# Designing an antibody Fv against a bacterial EAL domain-containing protein

Our target is an EAL domain-containing protein from bacteria: MKKMSVAYLKIDGMFIKDIVVDKVSYTMVKSINEIGKVMGLKTIAEFVENEKILQVLQEIGVDYAQGYHIHKPEAL

Our starting antibody, with each chain numbered sequentially: VH: EVQLVESGGGLVQPGGSLRLSCAASGLDIDDNAMSWVRQAPGKGLEWVSVFYLQGAKDNADSVKGRFTISRDNSKNTLYLQMNSLRAEDTAVYYCARLGVRRAFDVWGQGTTVTVSS VL: DIQMTQSPSSLSASVGDRVTITCRASQSISKYLNWYQQKPGKAPKLLIYAASNLQSGVPSRFSGSGSGTDFTLTISSLQPEDFAIYYCQESSFASGGYTFGPGTKVDIK

Computed backbone of the complex, before any changes:
Amino acid sequence: MKKMSVAYLKIDGMFIKDIVVDKVSYTMVKSINEIGKVMGLKTIAEFVENEKILQVLQEIGVDYAQGYHIHKPEAL
Amino acid sequence: EVQLVESGGGLVQPGGSLRLSCAASGLDIDDNAMSWVRQAPGKGLEWVSVFYLQGAKDNADSVKGRFTISRDNSKNTLYLQMNSLRAEDTAVYYCARLGVRRAFDVWGQGTTVTVSS
Amino acid sequence: DIQMTQSPSSLSASVGDRVTITCRASQSISKYLNWYQQKPGKAPKLLIYAASNLQSGVPSRFSGSGSGTDFTLTISSLQPEDFAIYYCQESSFASGGYTFGPGTKVDIK
Repeated sequence: MKKMSVAYLKIDGMFIKDIVVDKVSYTMVKSINEIGKVMGLKTIAEFVENEKILQVLQEIGVDYAQGYHIHKPEAL
Repeated sequence: EVQLVESGGGLVQPGGSLRLSCAASGLDIDDNAMSWVRQAPGKGLEWVSVFYLQGAKDNADSVKGRFTISRDNSKNTLYLQMNSLRAEDTAVYYCARLGVRRAFDVWGQGTTVTVSS
Repeated sequence: DIQMTQSPSSLSASVGDRVTITCRASQSISKYLNWYQQKPGKAPKLLIYAASNLQSGVPSRFSGSGSGTDFTLTISSLQPEDFAIYYCQESSFASGGYTFGPGTKVDIK
């Protein structure tokens, strides 16, 4: 994936919703975030619906989160 | 075939302790969120405790400070250490996998804990 | 905390009947609502997850619908093996845990 000057790397909410229970979802989010870091892109997790999911995303190192309680991307 | 087999239930006096075990086969507890759910005689279901995929744990308020969930990955076994037991802890205790959308999609057959003087 | 209610608490029905059970949450839980069946002396069995998704191996006569606070489990044509207690359960994280409804008993008429 080639870097664009204003591009973000969005992480699909389907992986976010199950991140605390599903190894595939967790691994996918972690891998996408690592690809973003290597390519110099900022990562945005969508559909962040609660604080336990947010905690896992912070531990992975995701750059921004957006969800029902966060209408615009907010830095993590 | 996925199976969860609970053991360690029994009769215990109030204030006592008991450790429940849940042996898993057909799934790796290291790769799954695992939970305990209980059912008092003639009553509904009550979530007790969870061990999440990344190692985070939560307990229901009714058992916080008294119960501890843990696992031994080398034995593929989940545990529930129950201390300071009370009569209201009397129940069948089920081991369950917490799957996608946090639904309990695999259940054991339960082990019975009776807390009585 | 989230409180879950179910209606009715019990019902009697004949084989072949259409059965509808409702579940209500005290606040919105989006589609994070699961349904279970439990027969006497047995562990619960997952039927429906995320309001409307049929669990693998569950007969197609079971269906779920709803979002927000109001949810419905429907059995389109009741079979002899469907006489059981049905529980809903929220998994929204809003309660800090997982809350089950009180159950709906379905008996033979």

Every structure and outcome here is a computer prediction, not a laboratory measurement.

## Step 1: V to A at heavy position 100

Judged against the starting design, our first reference, V to A at heavy position 100 is predicted to diminish binding. This CDR-H3 valine rests against target D18, whereas alanine touches D22 instead. Heavy R101 loses its backbone hydrogen bond to D18, and heavy D58 its salt bridge to target K52. Despite new contacts elsewhere, the smaller side chain seems to support this loop less well. We keep valine.

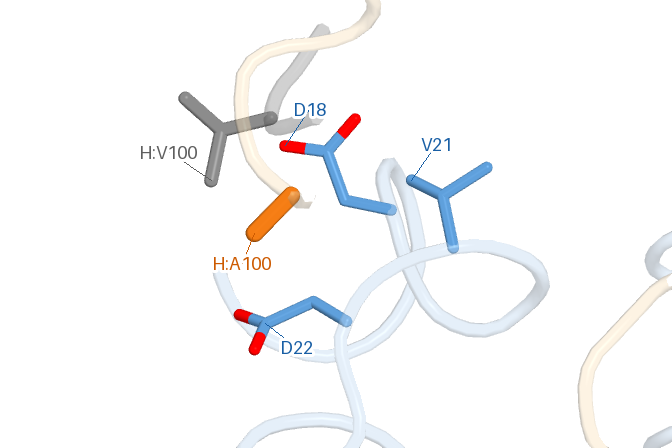
V to A at heavy position 100, with the old side chain gray, the new one orange, and target D18, V21 and D22 blue. Only one of the repeated predictions is pictured each time, with dashes for its possible hydrogen bonds; only those that persist from model to model count as bonds in the text.

## Step 2: Q to R at heavy position 54

In terms of predicted binding, Q to R at heavy position 54, in CDR-H2, is an improvement. Glutamine hydrogen-bonds to the backbone of target I19 and lies against target Y26 and V56. Arginine gives up that bond, keeps the packing and reaches target E59. Its long stem and charged tip plausibly suit a hydrophobic patch with an acid beside it. This becomes our reference.

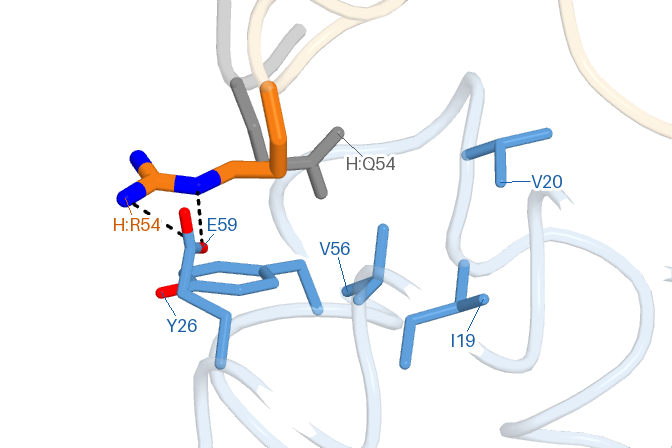
Q to R at heavy position 54, with target I19, Y26, V56 and E59.

## Step 3: Y to V at heavy position 52, A to E at heavy position 56

Next we evaluate Y to V at heavy position 52 with A to E at heavy position 56. This binder is predicted to bind far more weakly. In the reference, the tyrosine covers target V20, V21 and K52, and the alanine also touches K52. The variant cannot be placed reliably. Losing the broad aromatic ring may matter, but we cannot separate the two substitutions, and we keep neither.

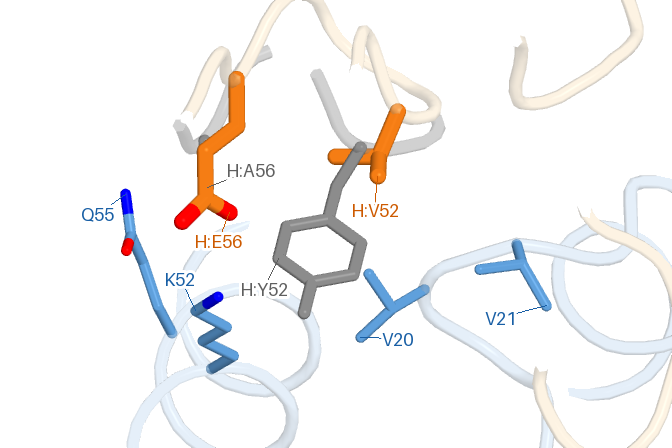
Y to V at heavy position 52 and A to E at heavy position 56, with target V20, V21, K52 and Q55.

## Step 4: V to A at heavy position 100

Swapped into the reference that now carries heavy R54, V to A at heavy position 100 sharply impairs predicted binding. Valine here touches target D18 and D22, while alanine reaches only D22. Heavy R101 loses both its hydrogen bond and its salt bridge to D18, which suggests that valine helps position its neighbor. Valine stays.

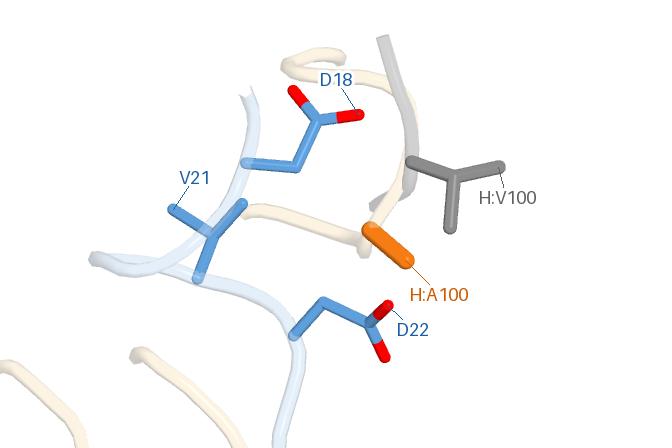
V to A at heavy position 100, with target D18, V21 and D22.

## Step 5: L to R at heavy position 53

So here's the deal with L to R at heavy position 53: we expect it to bind far worse. Leucine nestles among target V21, K23 and Y26, and its backbone hydrogen-bonds to that of target V20. No trustworthy arrangement emerges with arginine. A long positive side chain probably fits poorly in this snug spot beside a lysine, so we retain leucine.

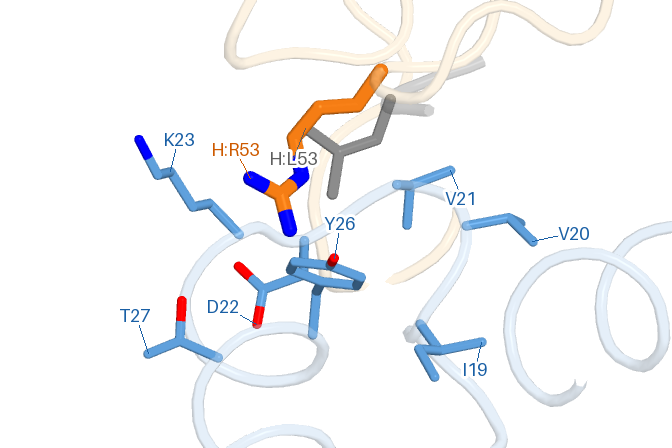
L to R at heavy position 53, overlaid on the earlier design's pose, with target V20, V21, K23 and Y26.

## Step 6: D to R at heavy position 58, R to E at heavy position 101

Now take D to R at heavy position 58 with R to E at heavy position 101. The computed verdict is a large loss. The original residues form salt bridges with target K52 and D18, respectively, and the variant has no dependable binding pose. Each reversal could turn attraction into repulsion, though their separate costs are unknown. Both are dropped.

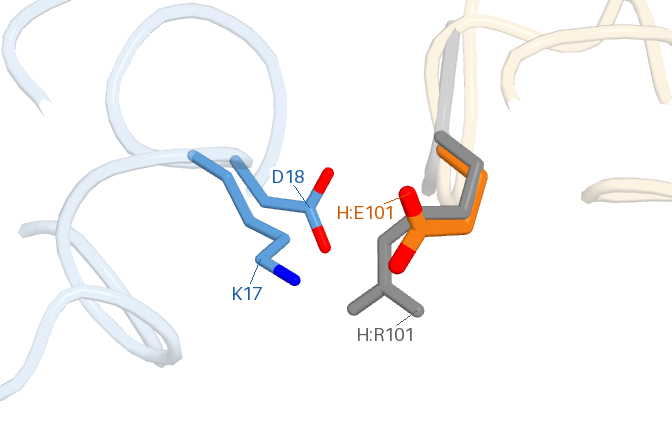
R to E at heavy position 101, overlaid on the earlier design's pose, with target K17 and D18.

## Step 7: A to L at heavy position 56, Y to E at light position 32

Against the reference, A to L at heavy position 56 with Y to E at light position 32 confers improved predicted binding. Leucine keeps alanine's contact with target K52, offering more nonpolar surface. In CDR-L1, the tyrosine hydrogen-bonds to target E49, whereas glutamate forms a salt bridge with target K17. Heavy R101 now sits near that same lysine, a repulsion the glutamate may soften, and heavy V100 leaves target D18. Either substitution could drive the gain, and both enter the reference.

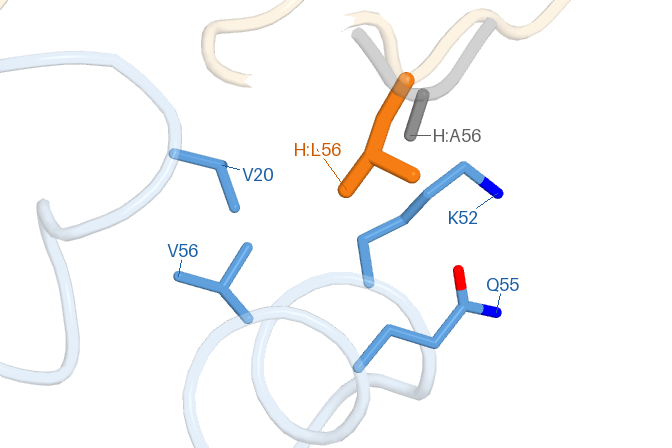
A to L at heavy position 56, with target V20, K52, Q55 and V56.

## Step 8: S to K at light position 92

For predicted binding, S to K at light position 92, in CDR-L3, is a setback. Serine only grazes target E49, and lysine finds no lasting partner. Neighboring light F93 loses its backbone hydrogen bond to target N50, and heavy R54 slips off target V56, so the cost may be indirect. We keep serine.

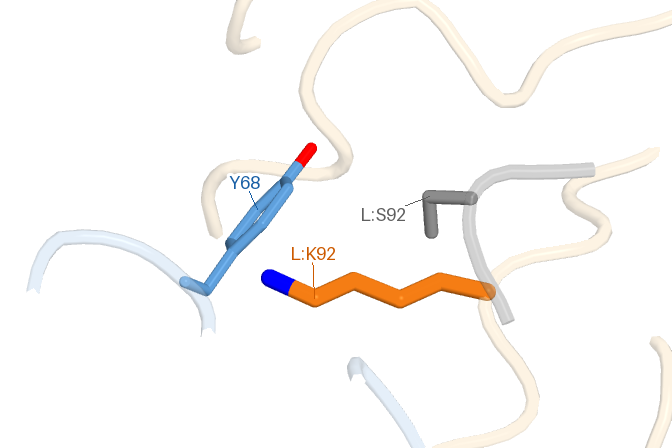
S to K at light position 92, with target Y68.

## Step 9: V to A at heavy position 100

We evaluate V to A at heavy position 100 in the current reference. It is predicted to bind about as strongly. Valine now rests only on target D22, and alanine just brushes D18. Heavy R101 loses its salt bridge to D18 but also escapes target K17, perhaps an even trade. The cost of a substitution evidently depends on its surroundings. The reference stands.

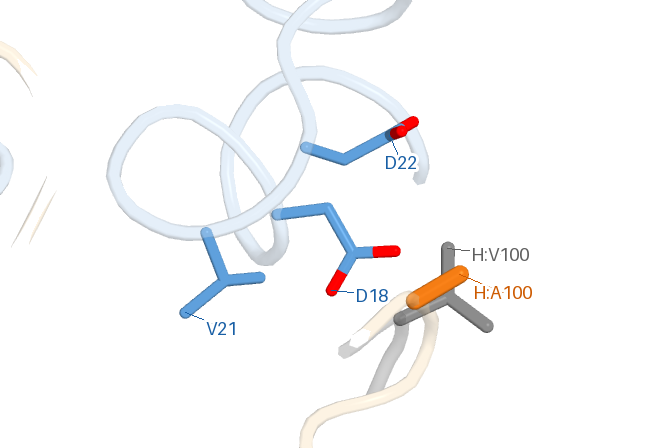
V to A at heavy position 100, with target D18, V21 and D22.

## Step 10: G to D at light position 96

Introduced into the reference, G to D at light position 96 leaves predicted binding essentially unaltered. Neither residue makes steady contact with the target, so the added charge in CDR-L3 apparently has nothing to engage. We keep glycine.

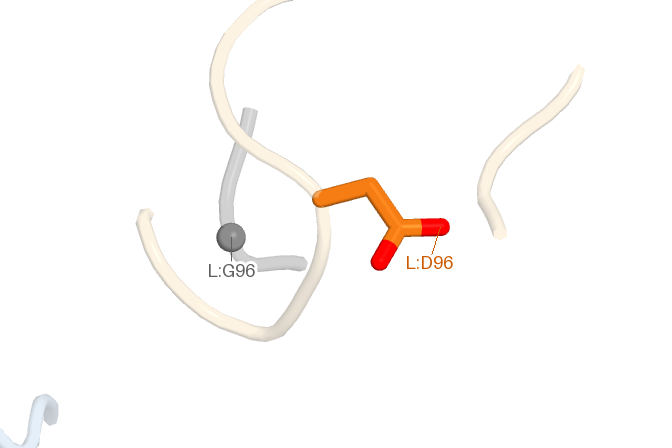
G to D at light position 96, with no target residue close enough to draw.

## Step 11: L to V at heavy position 53, L to D at heavy position 56

What about L to V at heavy position 53 with L to D at heavy position 56? We expect this variant to bind about the same. Valine preserves the packing along target V20 to K23 but loses the backbone hydrogen bond. Aspartate trades packing on target K52 for a salt bridge, while approaching the like-charged target E59. Gains and losses may cancel, and both leucines stay.

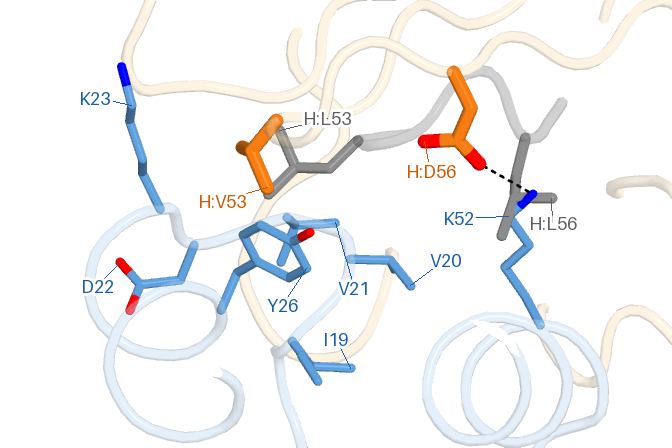
L to V at heavy position 53 and L to D at heavy position 56, with target V20 to K23 and K52.

## Step 12: L to G at heavy position 56, R to L at heavy position 102

For L to G at heavy position 56 with R to L at heavy position 102, the modelled verdict is a large loss. Glycine gives up the contact with target K52. Arginine hydrogen-bonds to the backbone of target K17 and lies against V21, while its replacement touches target N50 instead. The whole pose shifts, perhaps because two supports vanish together. We adopt neither.

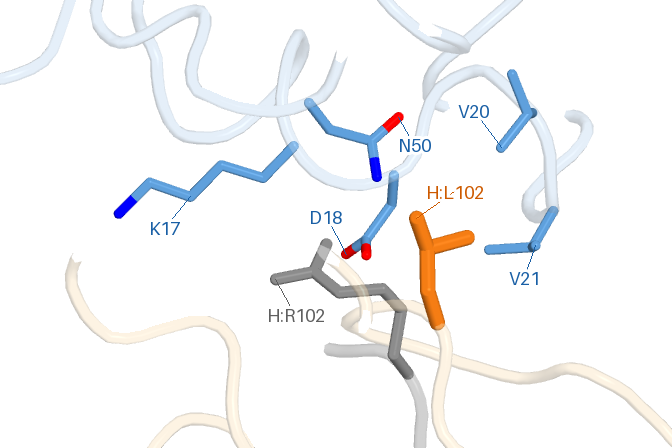
R to L at heavy position 102, with target K17, V21 and N50.

## Step 13: D to Y at heavy position 31, R to E at heavy position 54

Judged against the reference, D to Y at heavy position 31 with R to E at heavy position 54 diminishes predicted binding. In CDR-H1, tyrosine still touches target K23 but cannot form aspartate's salt bridge. Glutamate pairs with K23 instead and keeps target Y26, but abandons target V56 and E59. One new salt bridge seemingly fails to replace two, and we discard the pair.

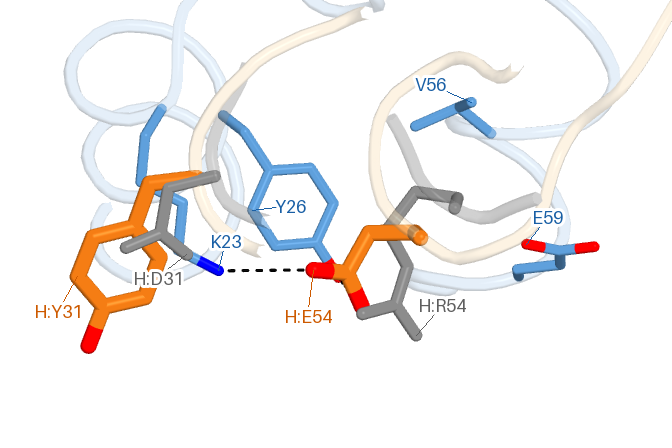
D to Y at heavy position 31 and R to E at heavy position 54, with target K23, Y26, V56 and E59.

## Step 14: K to T at heavy position 57

In predicted binding, K to T at heavy position 57 is neither a gain nor a loss. Both residues merely skim target K52, and a new contact between heavy L56 and target Q55 brings no evident benefit. Lysine remains.

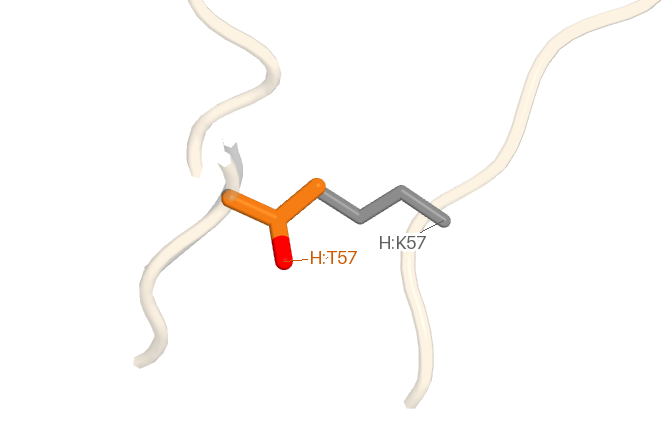
K to T at heavy position 57, with no target residue close enough to draw.

## Step 15: R to Y at heavy position 54, L to K at heavy position 56

We evaluate R to Y at heavy position 54 with L to K at heavy position 56. This binder is predicted to bind more weakly. Of arginine's partners, tyrosine keeps only target Y26. Lysine takes over target V56 and E59 while touching K52 and Q55. With those partners still engaged, the contacts do not readily explain the decline. We keep the reference.

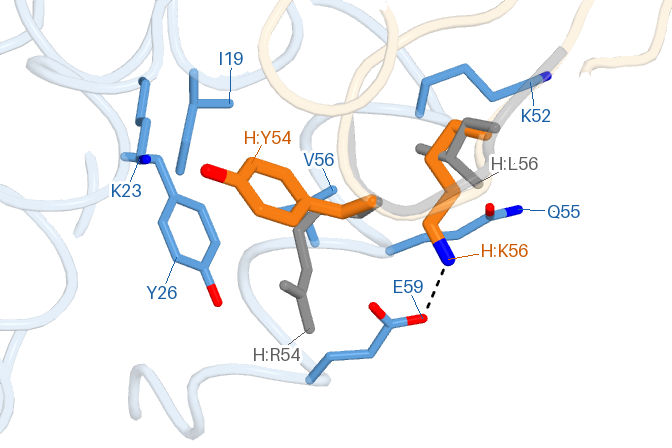
R to Y at heavy position 54 and L to K at heavy position 56, with target Y26, K52, Q55, V56 and E59.

## What this target wants from a binder

Our best design comes from step 7 and carries heavy R54, heavy L56 and light E32. Its predicted binding is far better than the starting design's, with moderate confidence in the modelled interface.

Here is its sequence: VH: EVQLVESGGGLVQPGGSLRLSCAASGLDIDDNAMSWVRQAPGKGLEWVSVFYLRGLKDNADSVKGRFTISRDNSKNTLYLQMNSLRAEDTAVYYCARLGVRRAFDVWGQGTTVTVSS VL: DIQMTQSPSSLSASVGDRVTITCRASQSISKELNWYQQKPGKAPKLLIYAASNLQSGVPSRFSGSGSGTDFTLTISSLQPEDFAIYYCQESSFASGGYTFGPGTKVDIK

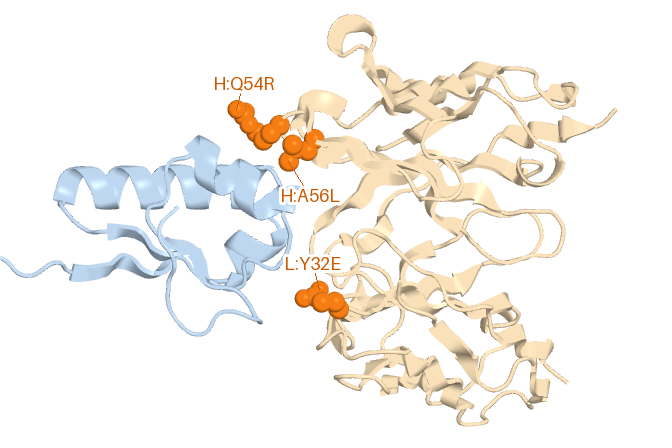
The final complex, with the target pale blue, the binder pale orange, and side chains that differ from the start as orange spheres.

The predictions favor nonpolar cover for the target's loop around V20 and V21, supplied by aromatic heavy Y52, aliphatic heavy L53 and L98, and light F93. Around it, they favor matched charges: heavy D31 for target K23, heavy D58 for target K52, and heavy R101 for target D18. Arginine at heavy position 54, spanning target Y26, V56 and E59, is the one gain traced to a single substitution. Heavy L56 and light E32 are favored as a pair, and heavy R102 is worth keeping for its hydrogen bond to the target's backbone.

The predictions argue against arginine at heavy position 53, lysine at light position 92, and reversing the paired charges. Valine is the safer choice at heavy position 100, while the changes tried at heavy 57 and light 96, which have little or no target contact, offer nothing.